Engineer: The target is VapC, a bacterial ribonuclease. The site is a mostly helical surface with hydrophobic and acidic side chains, and the binder is a nanobody.

Target: MILVDTSVWIDHLRTSSLVLTQLLEEDRVLTHPFVLGELMLSGLVNREEILDLLEALPRAVHASHEEASQVVRRWSLDDRGVGWVDTHLLAATLLSEAQLWTHDKRLKAVSADAKIAFEERSS

Starting binder: EVQLVESGGGLVQAGESLRLSCAASGSLRLVISMGWYRQPPGKQREGVAAIFSSGRIEYAESVKGRFAISKANAKNTVYLQMNSLRPEDTAVYYCKVRRLSGDYWGQGTQVTVSS

Backbone model:
């Protein structure tokens, strides 16, 4: 299962990703309430239809505040340029035994250190 | 996994009506919209009408008031009622389903309107 970050959704909705298309067809995509919230605040075309569809997809395990705080401490996130939403996505990914897909360089680096980064293509 | 089959095309005289049907085979998931495009002879494909999963409907200005799109409940079928047809409506009409995971096109059905 792959938790898909807001940055990946925005890119896919602009220019279809073959990898995300395949993951959606295989039912391998997880959502998260904070990703849905970020998309709700964006200027999406067909926002109502898209958010309704995303709401129906499987959800990652929701991390408690304490579980997210433990992730901050374990990977020293306070000085790595990631935010609270990113911290919750990392925690949810770990709890769901999933991988995290993001186009944000800082979040990708942290997810790689935690050995949960999804790589859309090996180089 | 999804196949779109259009029907209802043909040859008609100006001022007459046709009803196009598009039936989707299999299970439709993650649908954003269903609709119709057309390709006039020697021209690029253009949008005609769409019905969105929210119930919102859009029409091209050239067909507004003459064409009506509808969807059958409990069926994966979309219809295009084409009234007051004109020679300029002559085209191959294509069904399209837009989904979060990718778009599908039908094979097209020919509509020819003679004067």
């Amino acid at each position: 299962m792959i938790l898909v970050d807001t940055s990946v959704w925005i890119d896919h909705l602009r220019t279809s990703s073959l990898v995300l298309t395949q993951l959606l067809e295989e039912d391998r995509v997880l959502t998260h309430p904070f990703v849905l919230g970020e998309l709700m605040l964006s200027g999406l075309v067909n926002r109502e239809e898209i958010l309704d569809l995303l709401e129906a997809l499987p959800r990652a395990v929701h991390a408690s505040h304490e579980e997210a705080s433990q992730v901050v401490r374990r990977w020293s996130l306070d000085d790595r340029g990631v935010g609270w939403v990113d911290t919750h996505l990392l925690a949810a990914t770990l709890l769901s035994e999933a991988q995290l897909w993001t186009h944000d360089k800082r979040l990708k680096a942290v997810s790689a250190d935690a050995k949960i980064a999804f790589e859309e293509r090996s180089s | 996994e999804v196949q779109l089959v259009e029907s209802g095309g043909g040859l008609v005289q100006a001022g007459e009506s046709l009803r196009l049907s598009c039936a989707a085979s299999g299970s439709l998931r993650l649908v954003i919209s269903m609709g119709w495009y057309r390709q006039p002879p020697g021209k690029q494909r253009e949008g005609v009408a769409a019905i969105f999963s929210s119930g919102r409907i859009e029409y091209a200005e050239s067909v507004k008031g003459r064409f009506a799109i509808s969807k059958a409940n409990a069926k994966n079928t979309v219809y295009l009622q084409m009234n007051s047809l004109r020679p300029e409506d002559t085209a191959v009409y294509y069904c399209k389903v837009r989904r979060l995971s990718g778009d599908y096109w039908g094979q097209g059905t020919q509509v020819t309107v003679s004067s």

Analyst: All structures and outcomes here are computed, not measured. The target's site includes hydrophobic Trp9, Leu24, Ile50, Leu53, Leu54 and Leu57, and acidic Glu25, Asp27 and Glu49. Numbering is sequential along each chain, not an antibody scheme. Each round mutates the current lead, which changes only when a variant is predicted to beat it.

Engineer: Suppose Phe52Thr + Arg99Lys goes into the binder. Phe52 in CDR2 rests against target Asn46 and Glu49, and Arg99 in CDR3 salt-bridges Glu25. What happens to binding?

Analyst: It is predicted to improve, making this the current lead. Thr52 hydrogen-bonds to Glu49, and Lys99 keeps the bridge. Binder Ser27 and Arg98 gain hydrogen bonds to Glu25 and Asn46, respectively. A hydroxyl may suit Glu49 better than a ring, but neither mutation can be credited alone.

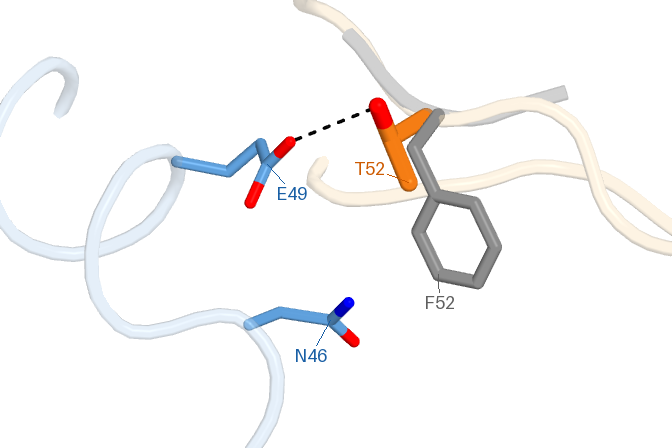
Phe52Thr beside target Asn46 and Glu49, with the old side chain gray, the new orange and target residues blue. Here and below, any dashes link polar atoms that lie close in one sampled model; only those that persist from model to model count as bonds in the text.

Engineer: Is binding impaired by Leu100Asp + Ser101Asp? In CDR3, Leu100 nestles against target Trp9, Leu24, Leu53 and Leu54, while Ser101 hydrogen-bonds to Glu25 and, through its backbone, Thr21.

Analyst: Yes, severely, in the prediction. No reliable pose emerges. Carboxylates probably suit neither the hydrophobic patch nor acidic Glu25.

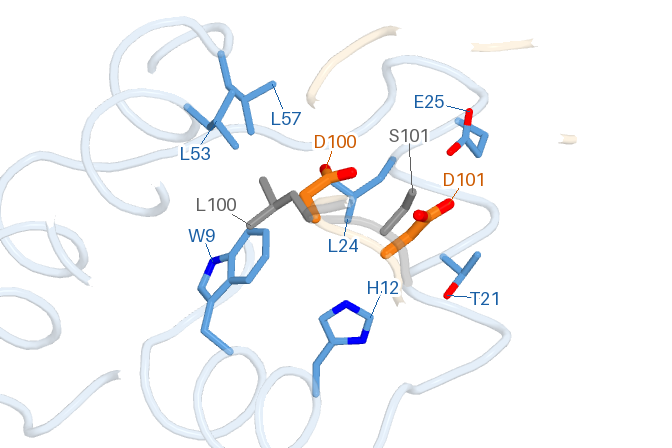
Leu100Asp + Ser101Asp overlaid on the earlier pose, near target Trp9, Leu24 and Glu25.

Engineer: How does Ile32Val + Ser33Arg in CDR1 change affinity? Ile32 contacts target Asn46 and Ile50; Ser33 just grazes Asn46.

Analyst: Predicted affinity falls sharply. Val32 keeps its contacts and adds Leu53, Arg33 still only grazes Asn46, and binder Arg98 loses its bond there. These shifts hardly explain so large a drop.

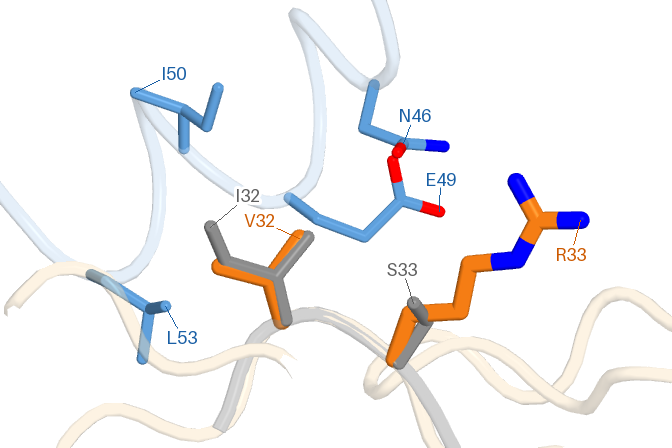
Ile32Val + Ser33Arg near target Asn46, Ile50 and Leu53.

Engineer: Tell me plainly whether Ser54His + Leu100Asn helps or harms. Ser54 in CDR2 hydrogen-bonds to target Glu49, and Leu100 covers the hydrophobic patch.

Analyst: It harms predicted binding greatly, leaving no trustworthy placement. Polar asparagine likely replaces leucine poorly, though the bulkier histidine may contribute.

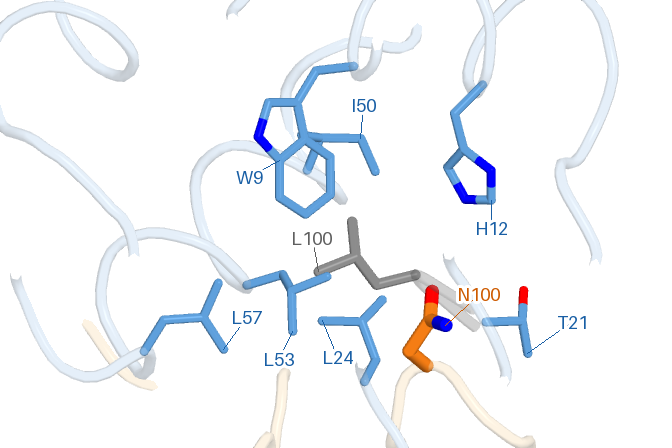
Leu100Asn near target Trp9, Leu24 and Leu53.

Engineer: Suppose we introduce Ser27Gly + Ser101Phe, in CDR1 and CDR3. Both serines hydrogen-bond to target Glu25. What happens?

Analyst: Binding is expected to weaken drastically, and the pose is uncertain. Losing both hydroxyls may be responsible, or the ring may crowd the target.

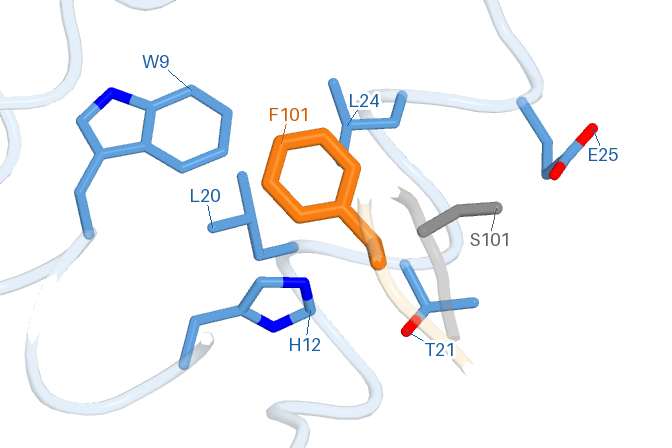
Ser101Phe overlaid on the earlier pose, near target Thr21, Leu24 and Glu25.

Engineer: Is binding impaired by Leu30Ala? This CDR1 leucine only brushes target Leu24, Leu53 and Leu57.

Analyst: Yes, modelled binding suffers badly, with no convincing pose. Such light contacts don't explain that; perhaps leucine shapes the loop or shields the patch.

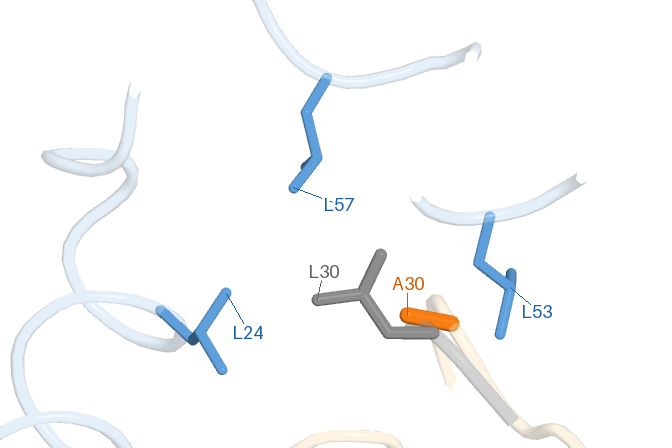
Leu30Ala overlaid on the earlier pose, near target Leu24, Leu53 and Leu57.

Engineer: How does Arg29Lys + Thr52Phe change affinity? Arg29 in CDR1 salt-bridges target Glu25 and Asp27, and Thr52 hydrogen-bonds to Glu49.

Analyst: It lowers computed affinity. Lys29 still bridges Asp27 and bonds to Glu25's backbone, but loses the Glu25 salt bridge. Phe52 leans on Asn46 and Glu49 without a hydrogen bond. Either lost polar link could matter.

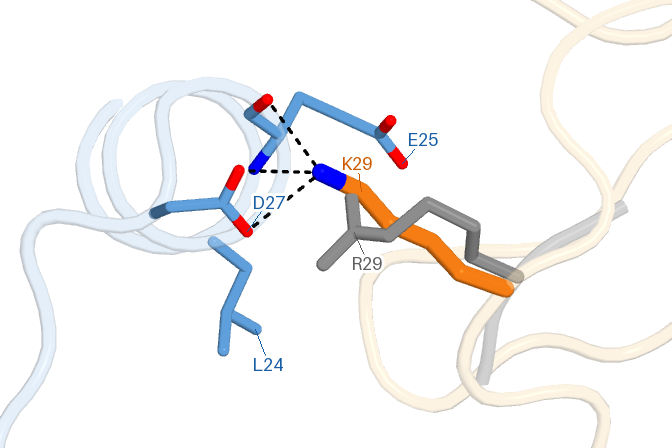
Arg29Lys near target Glu25 and Asp27.

Engineer: Does Arg29Tyr, replacing that same bridging arginine, help or harm?

Analyst: It harms predicted binding. Tyr29 hydrogen-bonds to target Asp27, but the salt bridges go, as does binder Ser27's bond to Glu25. Arginine's broad, charged tip seems better at spanning both acids.

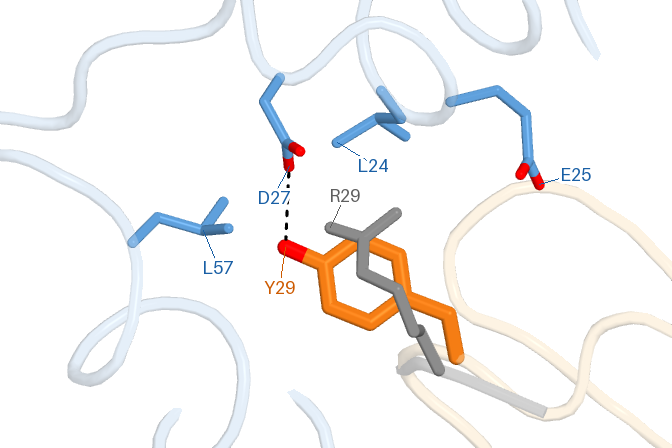
Arg29Tyr near target Glu25, Asp27 and Leu57.

Engineer: Suppose Ile32Val comes alone, trimming the side chain against target Asn46 and Ile50. What happens?

Analyst: Binding is predicted to weaken. Valine keeps both contacts but may fill the space less well. The drop is smaller than with Ile32Val + Ser33Arg, suggesting that arginine adds its own penalty.

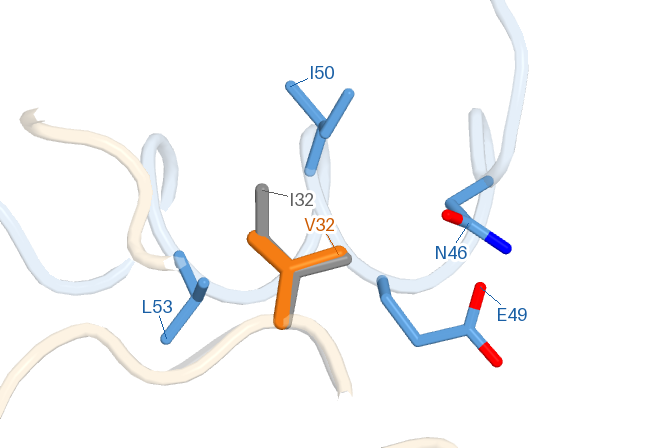
Ile32Val near target Asn46 and Ile50.

Engineer: Is binding impaired by Leu30Ile, where leucine skims the target's hydrophobic patch?

Analyst: Yes, heavily, by prediction, and no dependable pose remains. The residues are equal in size, so branching next to the backbone may be the trouble.

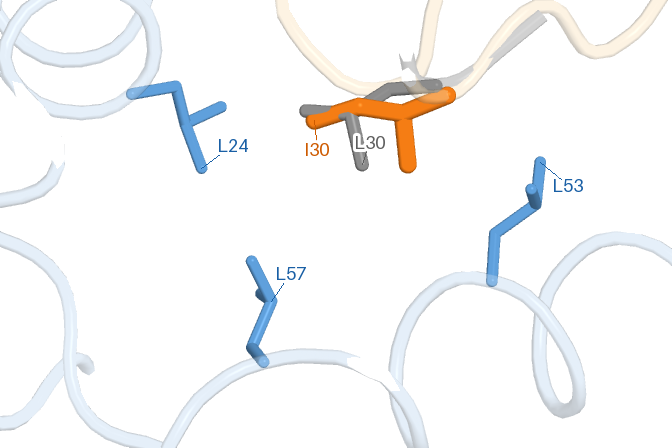
Leu30Ile near target Leu24, Leu53 and Leu57.

Engineer: How does Val31Met in CDR1 change affinity? Val31 scarcely reaches target Leu53.

Analyst: Expected affinity drops steeply. Methionine makes the same marginal contact, so the interface offers no explanation.

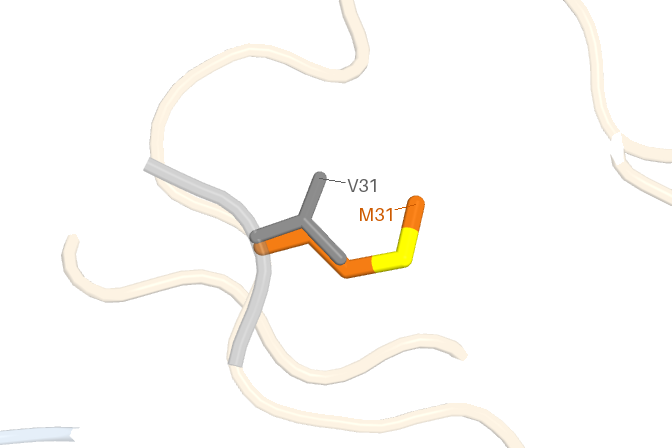
Val31Met, with no target residue close enough to draw.

Engineer: Tell me plainly whether Leu30Arg helps or harms, given leucine's light touch on target Leu24, Leu53 and Leu57.

Analyst: It helps predicted binding and joins the current lead. Arg30 salt-bridges target Asp27, hydrogen-bonds to Leu24's backbone and lies against Leu53 and Leu57, although binder Leu100 leaves Leu53. Unlike alanine or isoleucine, arginine apparently has the reach to cover the leucines and deliver a charge beyond them.

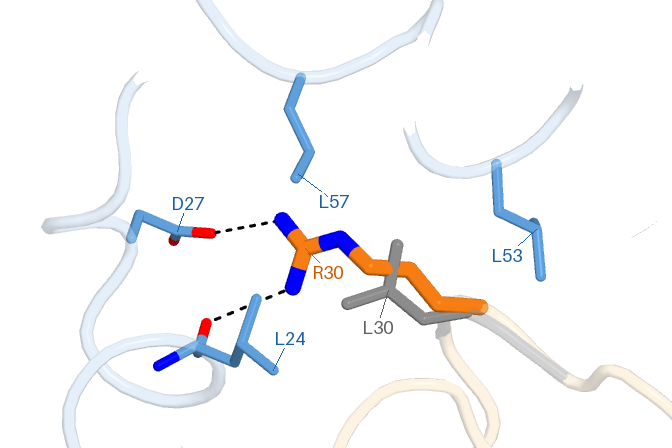
Leu30Arg near target Leu24, Asp27, Leu53 and Leu57.

Engineer: Suppose that lead takes Ser27Asp + Ile32Val. Ser27 bonds to target Glu25, and Ile32 now touches Asn46, Ile50 and Leu53. What happens?

Analyst: Modelled binding weakens. The new aspartate finds no stable partner, Val32 loses Leu53, and binder Arg29, Lys99 and Ser101 lose polar links to Glu25. Charge repulsion plausibly compounds poorer packing.

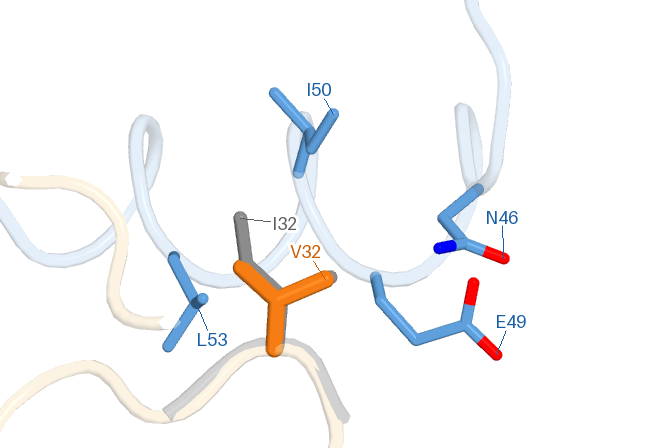
Ile32Val near target Asn46, Ile50 and Leu53.

Engineer: Is binding impaired by Ser27His + Ser101Leu, replacing both serines that bond to target Glu25?

Analyst: Yes, the predicted loss is large, and the binder has no clear placement. Small hydroxyl groups may fit best here, though this round cannot separate the mutations.

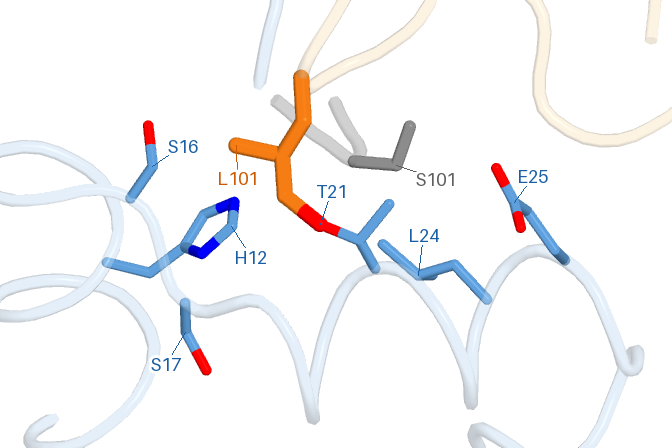
Ser101Leu near target Thr21, Leu24 and Glu25.

Engineer: How does Ser101Gly + Tyr104Trp change affinity? Ser101 contacts target Thr21, Leu24 and Glu25; Tyr104, also in CDR3, hardly meets Thr21.

Analyst: It greatly lowers computed affinity, leaving the pose unresolved. Glycine removes the hydroxyl and may loosen the loop, but tryptophan's bulk could also interfere.

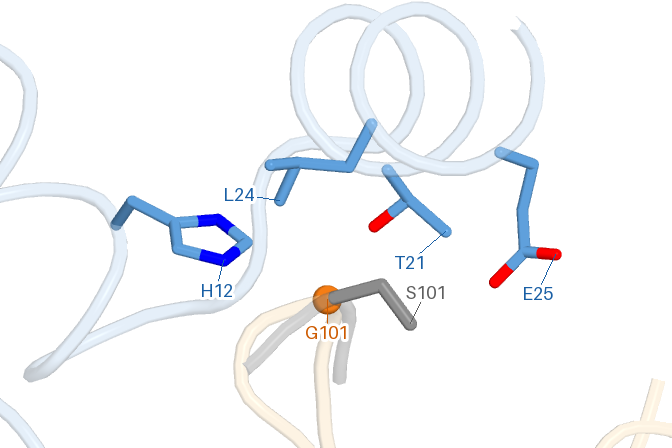
Ser101Gly near target Thr21, Leu24 and Glu25.

Engineer: Does Ile32Asn help or harm? The isoleucine sits against target Asn46, Ile50 and Leu53.

Analyst: It harms predicted binding severely, with no credible pose. Together with valine's result, that suggests a need for both hydrophobicity and sufficient bulk.

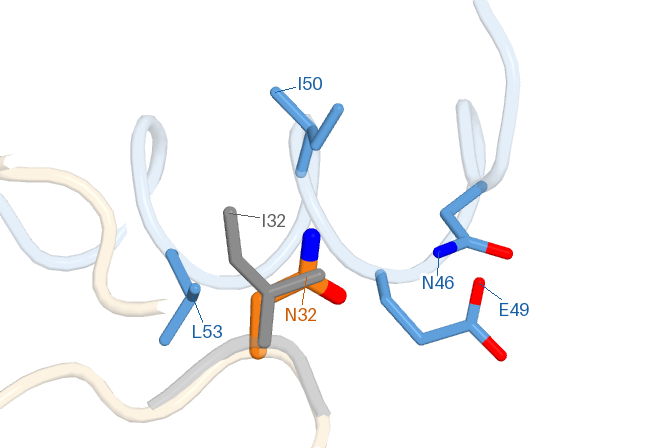
Ile32Asn near target Asn46, Ile50 and Leu53.

Engineer: Suppose we introduce Arg56Ser + Lys99His. Arg56 in CDR2 salt-bridges target Glu49, and Lys99 bridges Glu25. What happens?

Analyst: Binding is expected to weaken. Neither replacement holds a steady contact, and binder Ser27 and Arg29 lose their bonds to Glu25. Removing positive charge opposite these acids is the likely cost.

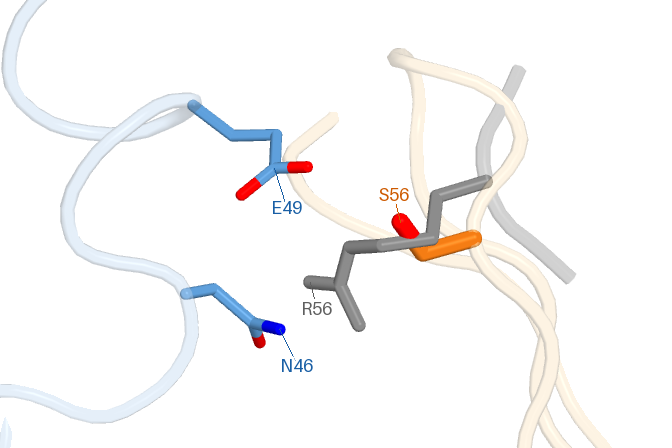
Arg56Ser near target Asn46 and Glu49.

Engineer: Is binding impaired by Thr52Arg, replacing the threonine bonded to target Glu49?

Analyst: Yes, the prediction is weaker binding, even though Arg52 salt-bridges Glu49 and binder Arg56 gains a bridge to target Glu48. The contacts don't explain it; a compact residue may simply fit better.

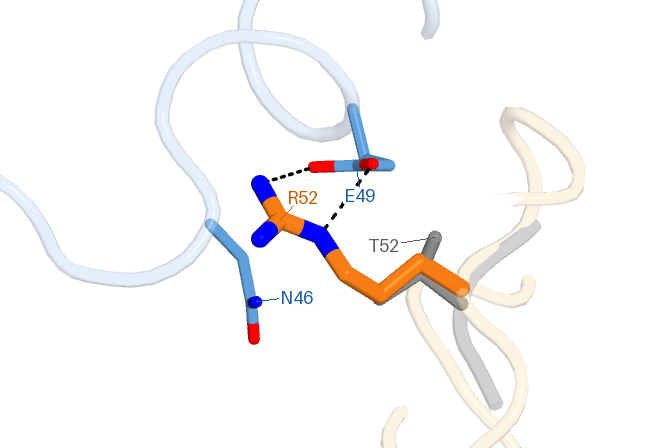
Thr52Arg near target Asn46 and Glu49.

Engineer: How does Leu100Gly change affinity? Leu100 presses against target Trp9, Leu24 and Leu54, and its backbone bonds to His12.

Analyst: Predicted affinity plunges, and no reliable pose survives. Losing the hydrophobic side chain probably removes an anchor, consistent with the rounds containing aspartate or asparagine here.

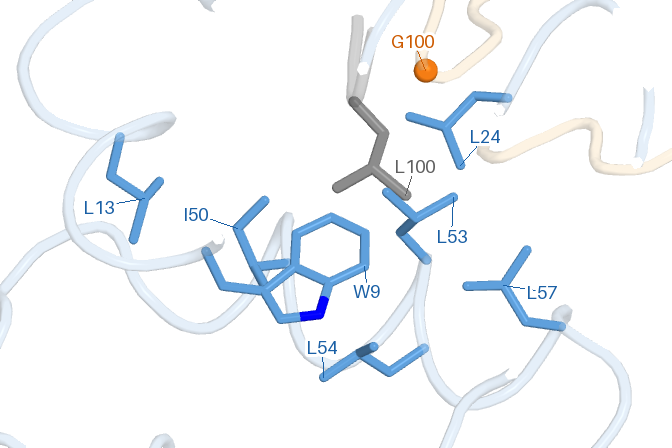
Leu100Gly near target Trp9, Leu24 and Leu54.

Engineer: Which design comes out best overall?

Analyst: The one carrying Leu30Arg + Phe52Thr + Arg99Lys. It is predicted to bind far better than the start, with moderate confidence in its interface.

Final binder: EVQLVESGGGLVQAGESLRLSCAASGSLRRVISMGWYRQPPGKQREGVAAITSSGRIEYAESVKGRFAISKANAKNTVYLQMNSLRPEDTAVYYCKVRKLSGDYWGQGTQVTVSS

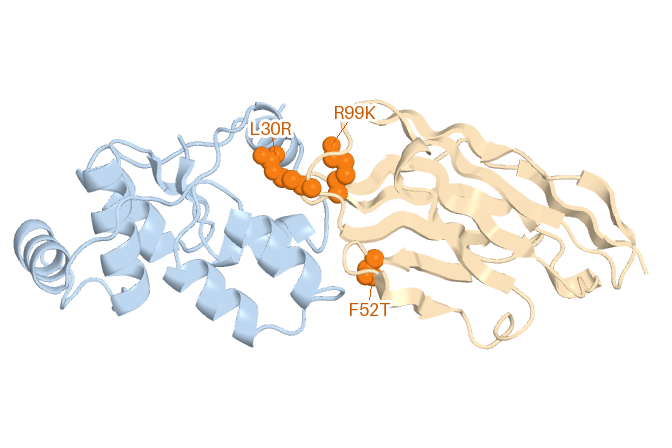
The final complex, with the target pale blue, the binder pale orange and side chains changed from the start as orange spheres.

Engineer: So what does this target want from a binder?

Analyst: The predictions favor hydrophobic anchors supported by positive charges and hydroxyls. Binder Leu100 and Ile32 cover the nonpolar patch. Arg29, Arg30 and Lys99 pair with the target's Glu25 and Asp27 region, while binder Ser27 and Ser101 hydrogen-bond to Glu25. Target Glu49 is best served by compact Thr52 and Ser54 alongside Arg56, though several of these preferences rest on paired mutations.

The predictions disfavor smaller or polar anchors, acidic residues near target Glu25, alanine or isoleucine at binder position 30, methionine at 31 and probably arginine at 33. Positive charge appears useful only where it fits: arginine improves predicted binding at position 30 but weakens it at 52.